# Minibinder variants against a Sphingomonadaceae antitoxin

Sphingomonadaceae antitoxin target: MHTVSYSEARENLKAMIDKVVADRAPLAITRQRGEGAVLISESEWASIEETLYLLRSPKNAERLLEAVRGFEAGEAKGIDFP

Starting binder: SAEEEWREFMEKFDELFAEYREIEGSGLVSEKDIEMLKELLQEAEDAYYEFKEAMKEEGYSEEEIAEIFIDLILLRLMRRRIRELEQ

Modelled complex:
């Protein structure tokens, strides 16, 4: 994950928003004192919320674990057309 | 159609994974290899979202659309693997 200081984020906020939206990857903002924050695009946040919702179903959780196991074994396969 | 978008996505997904396996398995990773994998990953991610949008337009239920989310998780895992090759 890319990391920037608070001062850099404050000076370049628009560019950093554009970057997280374009890259679909989060940006960590650190402070010298206190907890930092993570900048994430609206679409990526919605995706995280959707993931948490899906994992409430044991069936979906099992499907995810099976897919991850296949990916790590070199057998990654997309889902069949629903 | 959603089925056409699914086929487009699956072609991009399969291409990305096959190229990753060949590059990782060669043991020799160039900067040009990394650039190609990043481009293929971007294409697969774009195709995923077009597929998802087509499902929404055709009235698939939220549960049916949620099932393809597993593919997005696999793309995120692949992104991590490409970053590991780059280092």

All structures and binding changes here come from a computational model that scores predicted interfaces, not from measurement.

## Glu67Ile

Binder Glu67, on helix 3, only grazes target Arg63 and Ile79. With Glu67Ile, the design is predicted to bind far better than the start and becomes the running best. The isoleucine packs against target Asn60, Arg63 and Ile79. A branched hydrocarbon probably suits Ile79 and the aliphatic stem of Arg63 better than a carboxylate that prefers water.

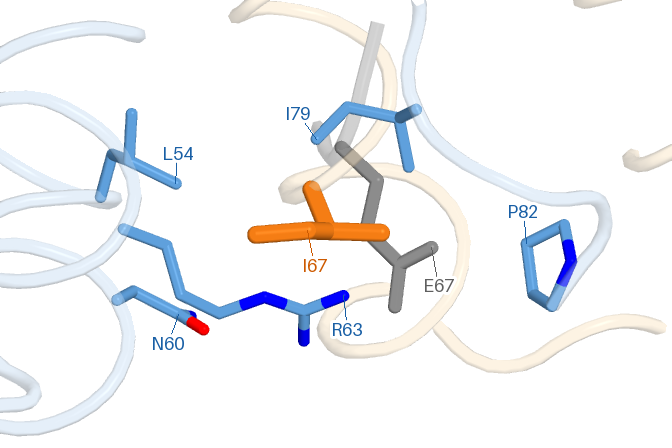
Glu67Ile near target Asn60, Arg63 and Ile79, with the old side chain gray, the new one orange and target residues blue. Dashes in these pictures mark polar contacts in a single prediction; some don't hold up in repeat predictions, and the text doesn't count them.

## Phe69Leu and Met78Leu

Both mutations lie on helix 3, where Phe69 covers target Ser47, Glu50 and Thr51, and Met78 meets target Phe71. The variant scores below the running best and is dropped. Leu78 still reaches the target's Phe71, but Leu69 loses Ser47. Reduced coverage is a plausible cause, though neither mutation is tested alone.

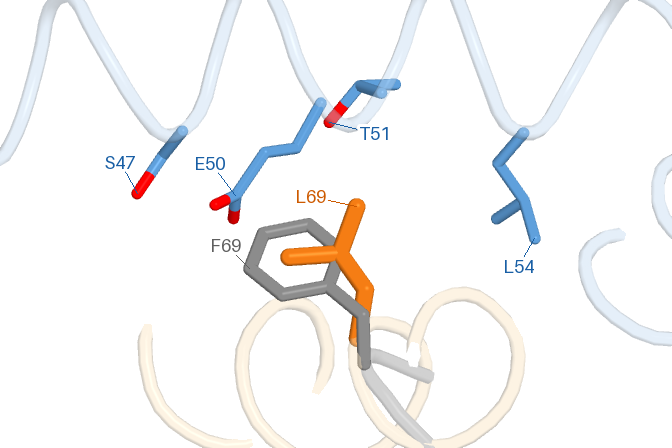
Phe69Leu beside target Ser47, Glu50, Thr51 and Leu54.

## Phe51Trp, Glu62Lys, Leu72Arg and Arg79Phe

On helix 2, Phe51 rests on target Phe81. On helix 3, Glu62 brushes target Tyr53, Leu72 has no lasting contact, and Arg79 lies against the like-charged target Arg24. Far superior by the score, this variant becomes the running best.

Trp51 keeps the Phe81 contact, and Lys62 packs on Tyr53. Arg72 forms a salt bridge with target Glu50 and a hydrogen bond to the backbone of target Ser43, while Phe79 lies against target Asp23 and Arg24. Relieved repulsion and added packing could both help, but the credit cannot be divided.

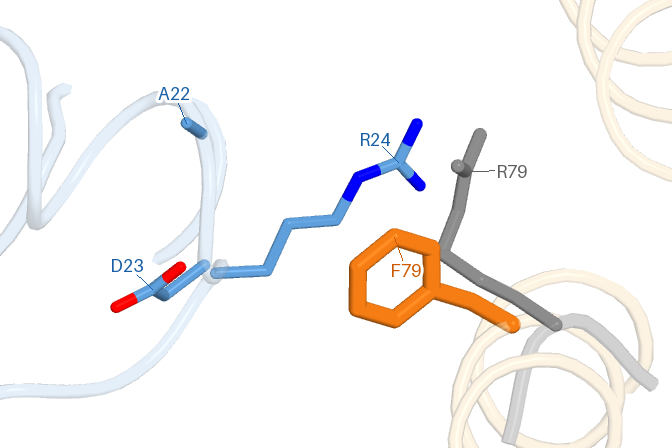
Arg79Phe beside target Ala22, Asp23 and Arg24.

## Phe17Val, Lys62Ile, Ala66Gln and Ile67Val

Phe17, on helix 1, touches target Phe71 and Ala76. Binder Lys62 and Ala66 flank target Tyr53, and Ile67 reaches target Arg63, Ile79 and Pro82. Predicted binding is worse, so the running best stands. Ile62 and Gln66 retain Tyr53, and Gln66 hydrogen-bonds to target Asn60. However, Val17 barely reaches Ala76 and Val67 keeps only Pro82, suggesting that lost packing outweighs the new bond.

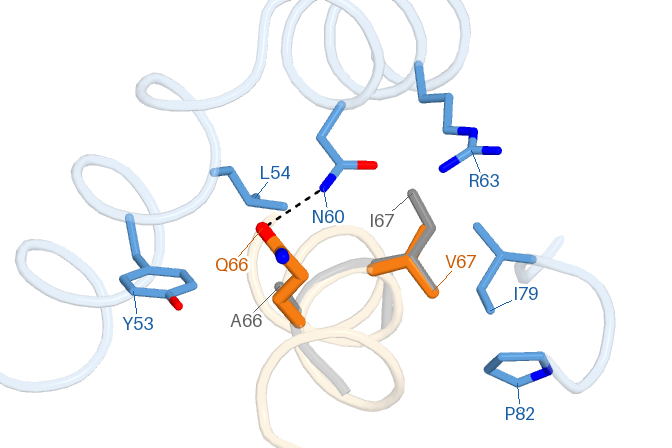
Ile67Val and Ala66Gln near target Tyr53, Asn60, Arg63, Ile79 and Pro82.

## Glu63Trp and Arg72Lys

Binder Glu63, on helix 3, skims target Tyr53, while Arg72 bonds to target Glu50 and the Ser43 backbone. The variant scores above the running best and replaces it. Trp63 spreads across target Tyr53, Arg56 and Ser57, whereas Lys72 gives up the arginine's bonds and sits near the positive target Arg24. The broad indole ring is the likelier source of the gain, although it is not isolated.

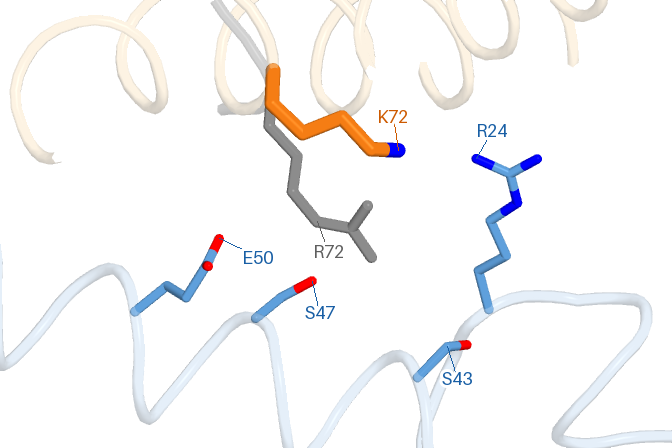
Arg72Lys among target Arg24, Ser43, Ser47 and Glu50.

## Phe69Tyr, Lys72Asp, Arg76Leu and Phe79Glu

Along helix 3, Phe69 covers target Ser47, Glu50 and Thr51, and Lys72 is near target Arg24. Arg76 bonds to target Glu44 and Ser47, and Phe79 packs on target Asp23 and Arg24. This combination is predicted to bind far worse and is discarded. Tyr69 hydrogen-bonds to Ser47 but leaves Glu50, and the other new side chains make no steady contact. The added acids may be poorly placed near the target's Asp23, Glu44 and Glu50.

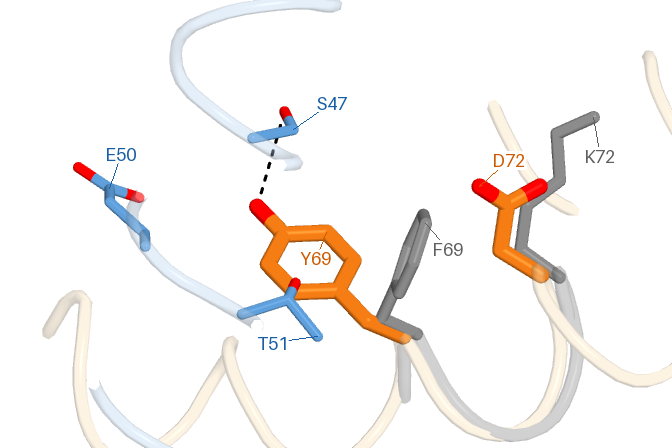
Phe69Tyr and Lys72Asp by target Ser47, Glu50 and Thr51, with the old binder laid onto the new pose.

## Arg80Ile

Arg80, late in helix 3, hydrogen-bonds to the backbone of target Asp23 and Arg24. Arg80Ile is inferior by the score and is not kept. The isoleucine finds no stable contact, probably because this site calls for a long hydrogen-bond donor. Binder Arg76 and Arg83 pick up bonds to that backbone, apparently without fully compensating.

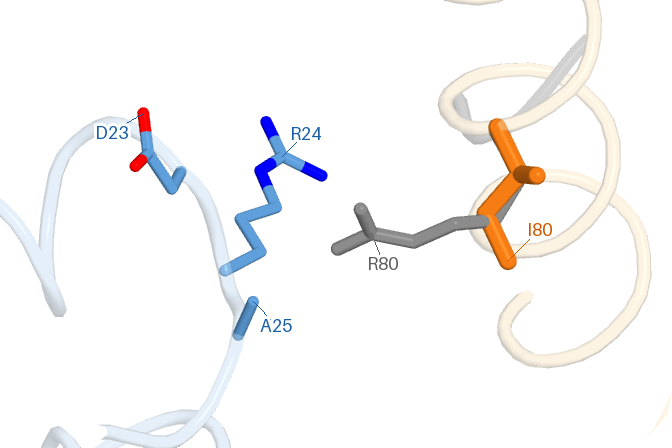
Arg80Ile beside target Asp23, Arg24 and Ala25.

## Arg83Phe

Near the end of helix 3, Arg83 packs against target Asp23 and forms a salt bridge with it. The phenylalanine variant scores far below the running best, which stays. The model cannot place this binder with confidence, so its contacts are unknown. Losing the charge pair is a reasonable, unconfirmed explanation.

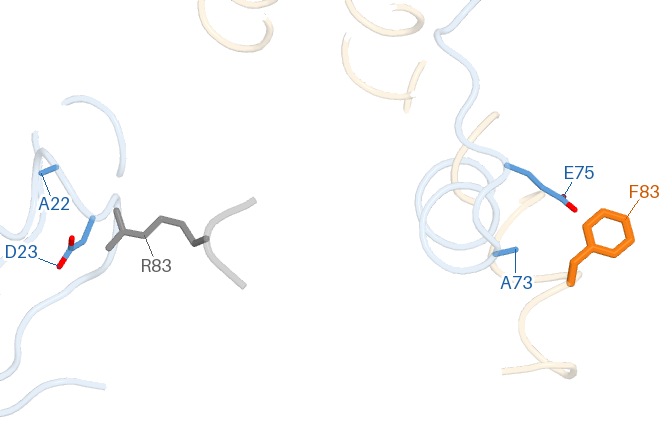
Arg83Phe near target Ala22, Asp23, Ala73 and Glu75, with the variant laid onto the earlier design's pose.

## Arg21His

Arg21, on helix 1, donates a hydrogen bond to the backbone of target Gly74. Predicted binding is about the same with histidine, and the running best keeps arginine. His21 packs against Gly74 instead, so the hydrogen bond appears replaceable.

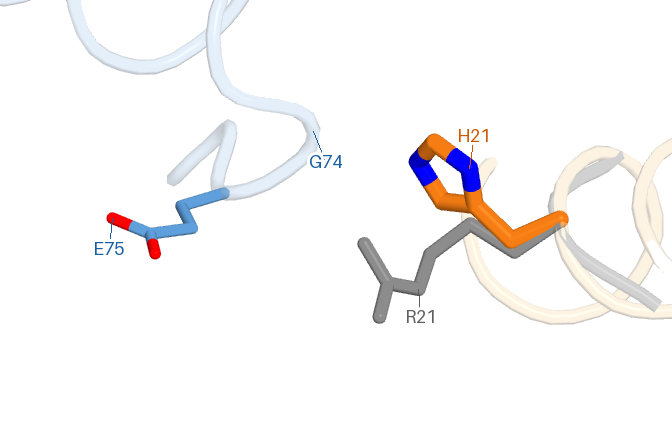
Arg21His beside target Gly74 and Glu75.

## Arg76Met

Binder Arg76 forms a salt bridge with target Glu44 and both packs on and hydrogen-bonds to target Ser47. Arg76Met scores about level with the running best and is not adopted. Methionine retains only the Ser47 packing. The polar bonds may barely repay the cost of shedding water, which also cautions against blaming their loss for the earlier result with Arg76Leu.

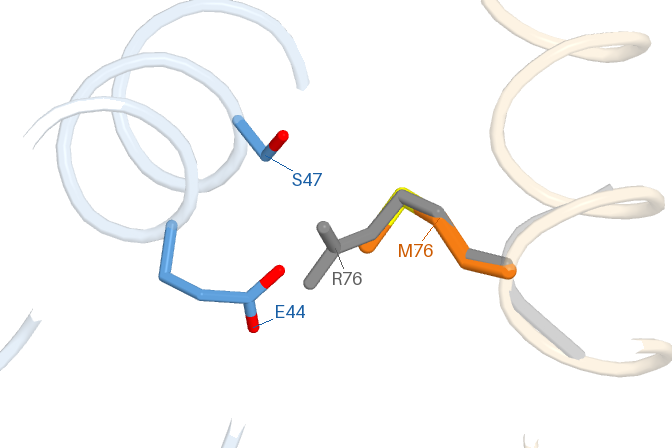
Arg76Met beside target Glu44 and Ser47.

## Ile70Val and Leu74Gln

In the middle of helix 3, Ile70 contacts target Leu54, Arg63, Leu64 and Ile79, while Leu74 contacts target Ala67 and Phe71. The pair is far inferior by the score and is set aside. Val70 loses Leu54 and Arg63, and Gln74 trades Phe71 for a hydrogen bond to the backbone of target Lys77. This largely hydrophobic patch probably tolerates shrinkage or polarity poorly.

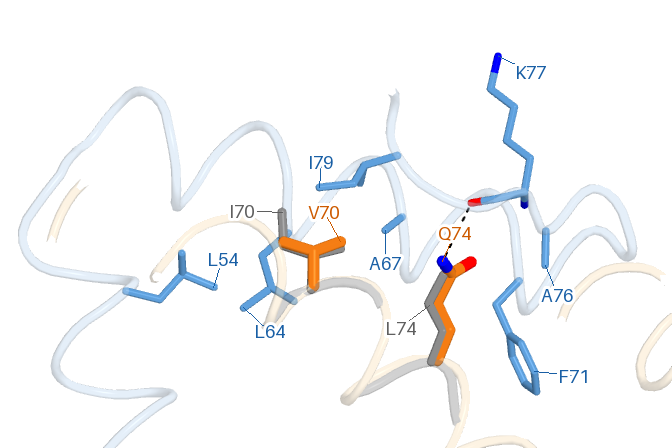
Ile70Val and Leu74Gln among target Leu54, Leu64, Ala67, Phe71, Lys77 and Ile79.

## Phe13Tyr and Asp71Phe

Phe13, on helix 1, lies along target Ala76, Lys77 and Gly78. Asp71, on helix 3, packs on target Gly78 and Ile79 and hydrogen-bonds to the latter's backbone. The variant is predicted to bind far worse, leaving the running best unchanged.

Tyr13 only brushes target Phe71. The binder's new Phe71 keeps the packing but cannot make the hydrogen bond, and binder Trp6 also loses its bond to the Ile79 backbone. Together, the mutations seem to unseat the target's C-terminal tail.

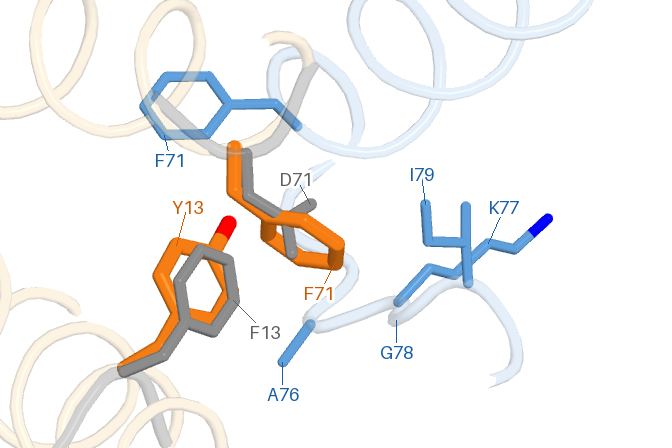
Asp71Phe and Phe13Tyr near target Phe71, Ala76, Lys77, Gly78 and Ile79.

## Phe17Val, Tyr60Phe, Lys62Leu and Leu77Ile

Binder Phe17 touches target Phe71 and Ala76, and Tyr60, in a loop, grazes target Phe81. On helix 3, Lys62 meets target Tyr53 and Leu77 meets target Phe71. Scoring far below the running best, this variant is dropped.

Val17 keeps its partners, Phe60 packs on Phe81, and Ile77 adds target Val68. Leu62 hardly reaches Tyr53, while binder Phe13 and Met55 lose some contacts with the tail. These mixed shifts do not clearly explain so large a fall.

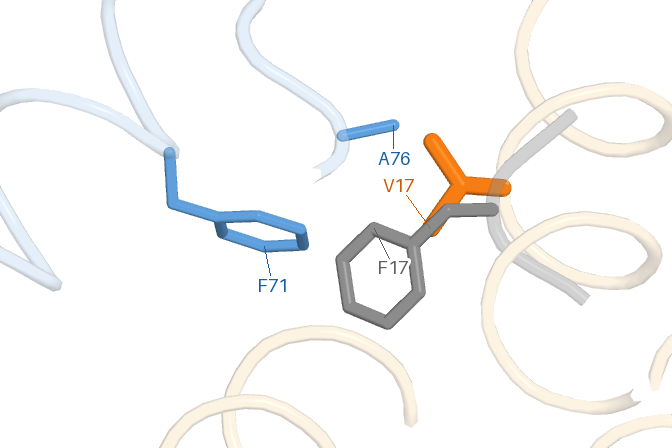
Phe17Val beside target Phe71 and Ala76.

## Ala2Gly, Ile68Ala, Phe69Leu and Leu74Lys

Ala2, on helix 1, touches target Phe81, and Ile68, on helix 3, touches target Pro82. Binder Phe69 covers target Ser47, Glu50 and Thr51, and Leu74 meets target Ala67 and Phe71. Predicted binding is far worse, and the running best holds. No reliable pose emerges. Trimming side chains while putting a charge in a hydrophobic patch could be responsible, but no single cause can be assigned.

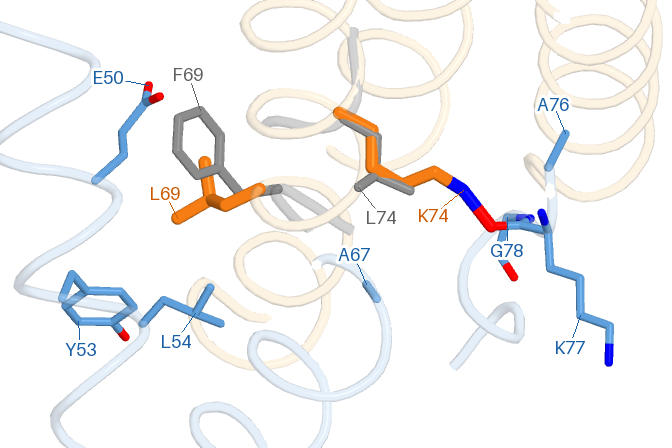
Leu74Lys and Phe69Leu near target Glu50, Leu54, Ala67 and Lys77.

## Ile67Leu and Arg81Asp

Binder Ile67 contacts target Asn60, Arg63, Ile79 and Pro82, while Arg81, late in helix 3, lies on target Phe71. By the score, the variant is far inferior, and it is not carried forward. Leu67 retains only Arg63, and Asp81 scarcely touches Phe71. Leucine's different branching may fit poorly, and aspartate lacks arginine's reach and its attraction to aromatic rings.

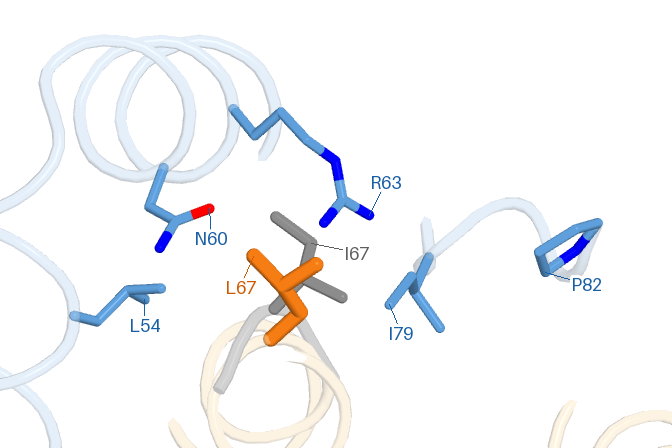
Ile67Leu near target Asn60, Arg63, Ile79 and Pro82.

## Lys62Glu and Phe69Met

Binder Lys62 packs on target Tyr53, and Phe69 on target Ser47, Glu50 and Thr51. The variant scores far below the running best and is discarded. Glu62 loses steady contact and Met69 keeps only Glu50. Binder Lys72 gains a salt bridge to Glu50, but that apparently cannot offset the thinner packing.

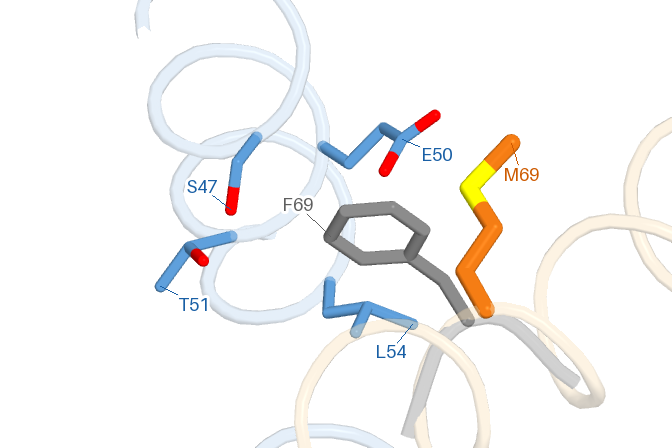
Phe69Met beside target Ser47, Glu50, Thr51 and Leu54.

## The resulting design

The overall best is the Glu63Trp and Arg72Lys variant, which also carries Phe51Trp, Glu62Lys, Glu67Ile and Arg79Phe. It is predicted to bind far better than the start, with a confidently modelled interface.

Final binder: SAEEEWREFMEKFDELFAEYREIEGSGLVSEKDIEMLKELLQEAEDAYYEWKEAMKEEGYSKWEIAIIFIDKILLRLMFRRIRELEQ

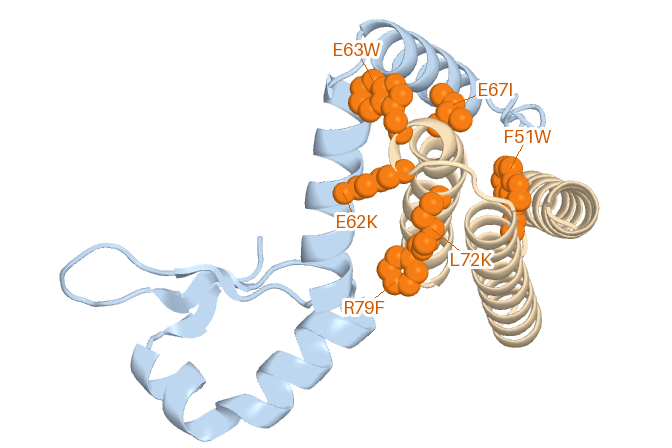
The final complex, with the target pale blue, the binder pale orange and side chains that differ from the start as orange spheres.

## What the target wants

The predictions favor a hydrophobic middle on binder helix 3. Ile67 has the most direct support, packing on target Asn60, Arg63 and the tail. Ile70 and Leu74 continue that surface toward target Leu64 and Phe71. Aromatic side chains at binder positions 63, 69 and 79 appear to suit target Tyr53, the Ser47 to Thr51 stretch and Arg24, respectively. Binder Trp6, Phe13 and Asp71 hold the tail through packing and backbone hydrogen bonds. Evidence for these positions beyond 67 comes only from combined mutations or modelled contacts.

Single mutations favor keeping binder Arg80 and Arg83 against target Asp23, whereas position 21 tolerates histidine and position 76 methionine. The predictions argue against hydrophobic replacements at binder positions 80 and 83. More tentatively, they disfavor smaller side chains at 67, 69 and 70, polar ones at 74, and new acids along the contact face of helix 3.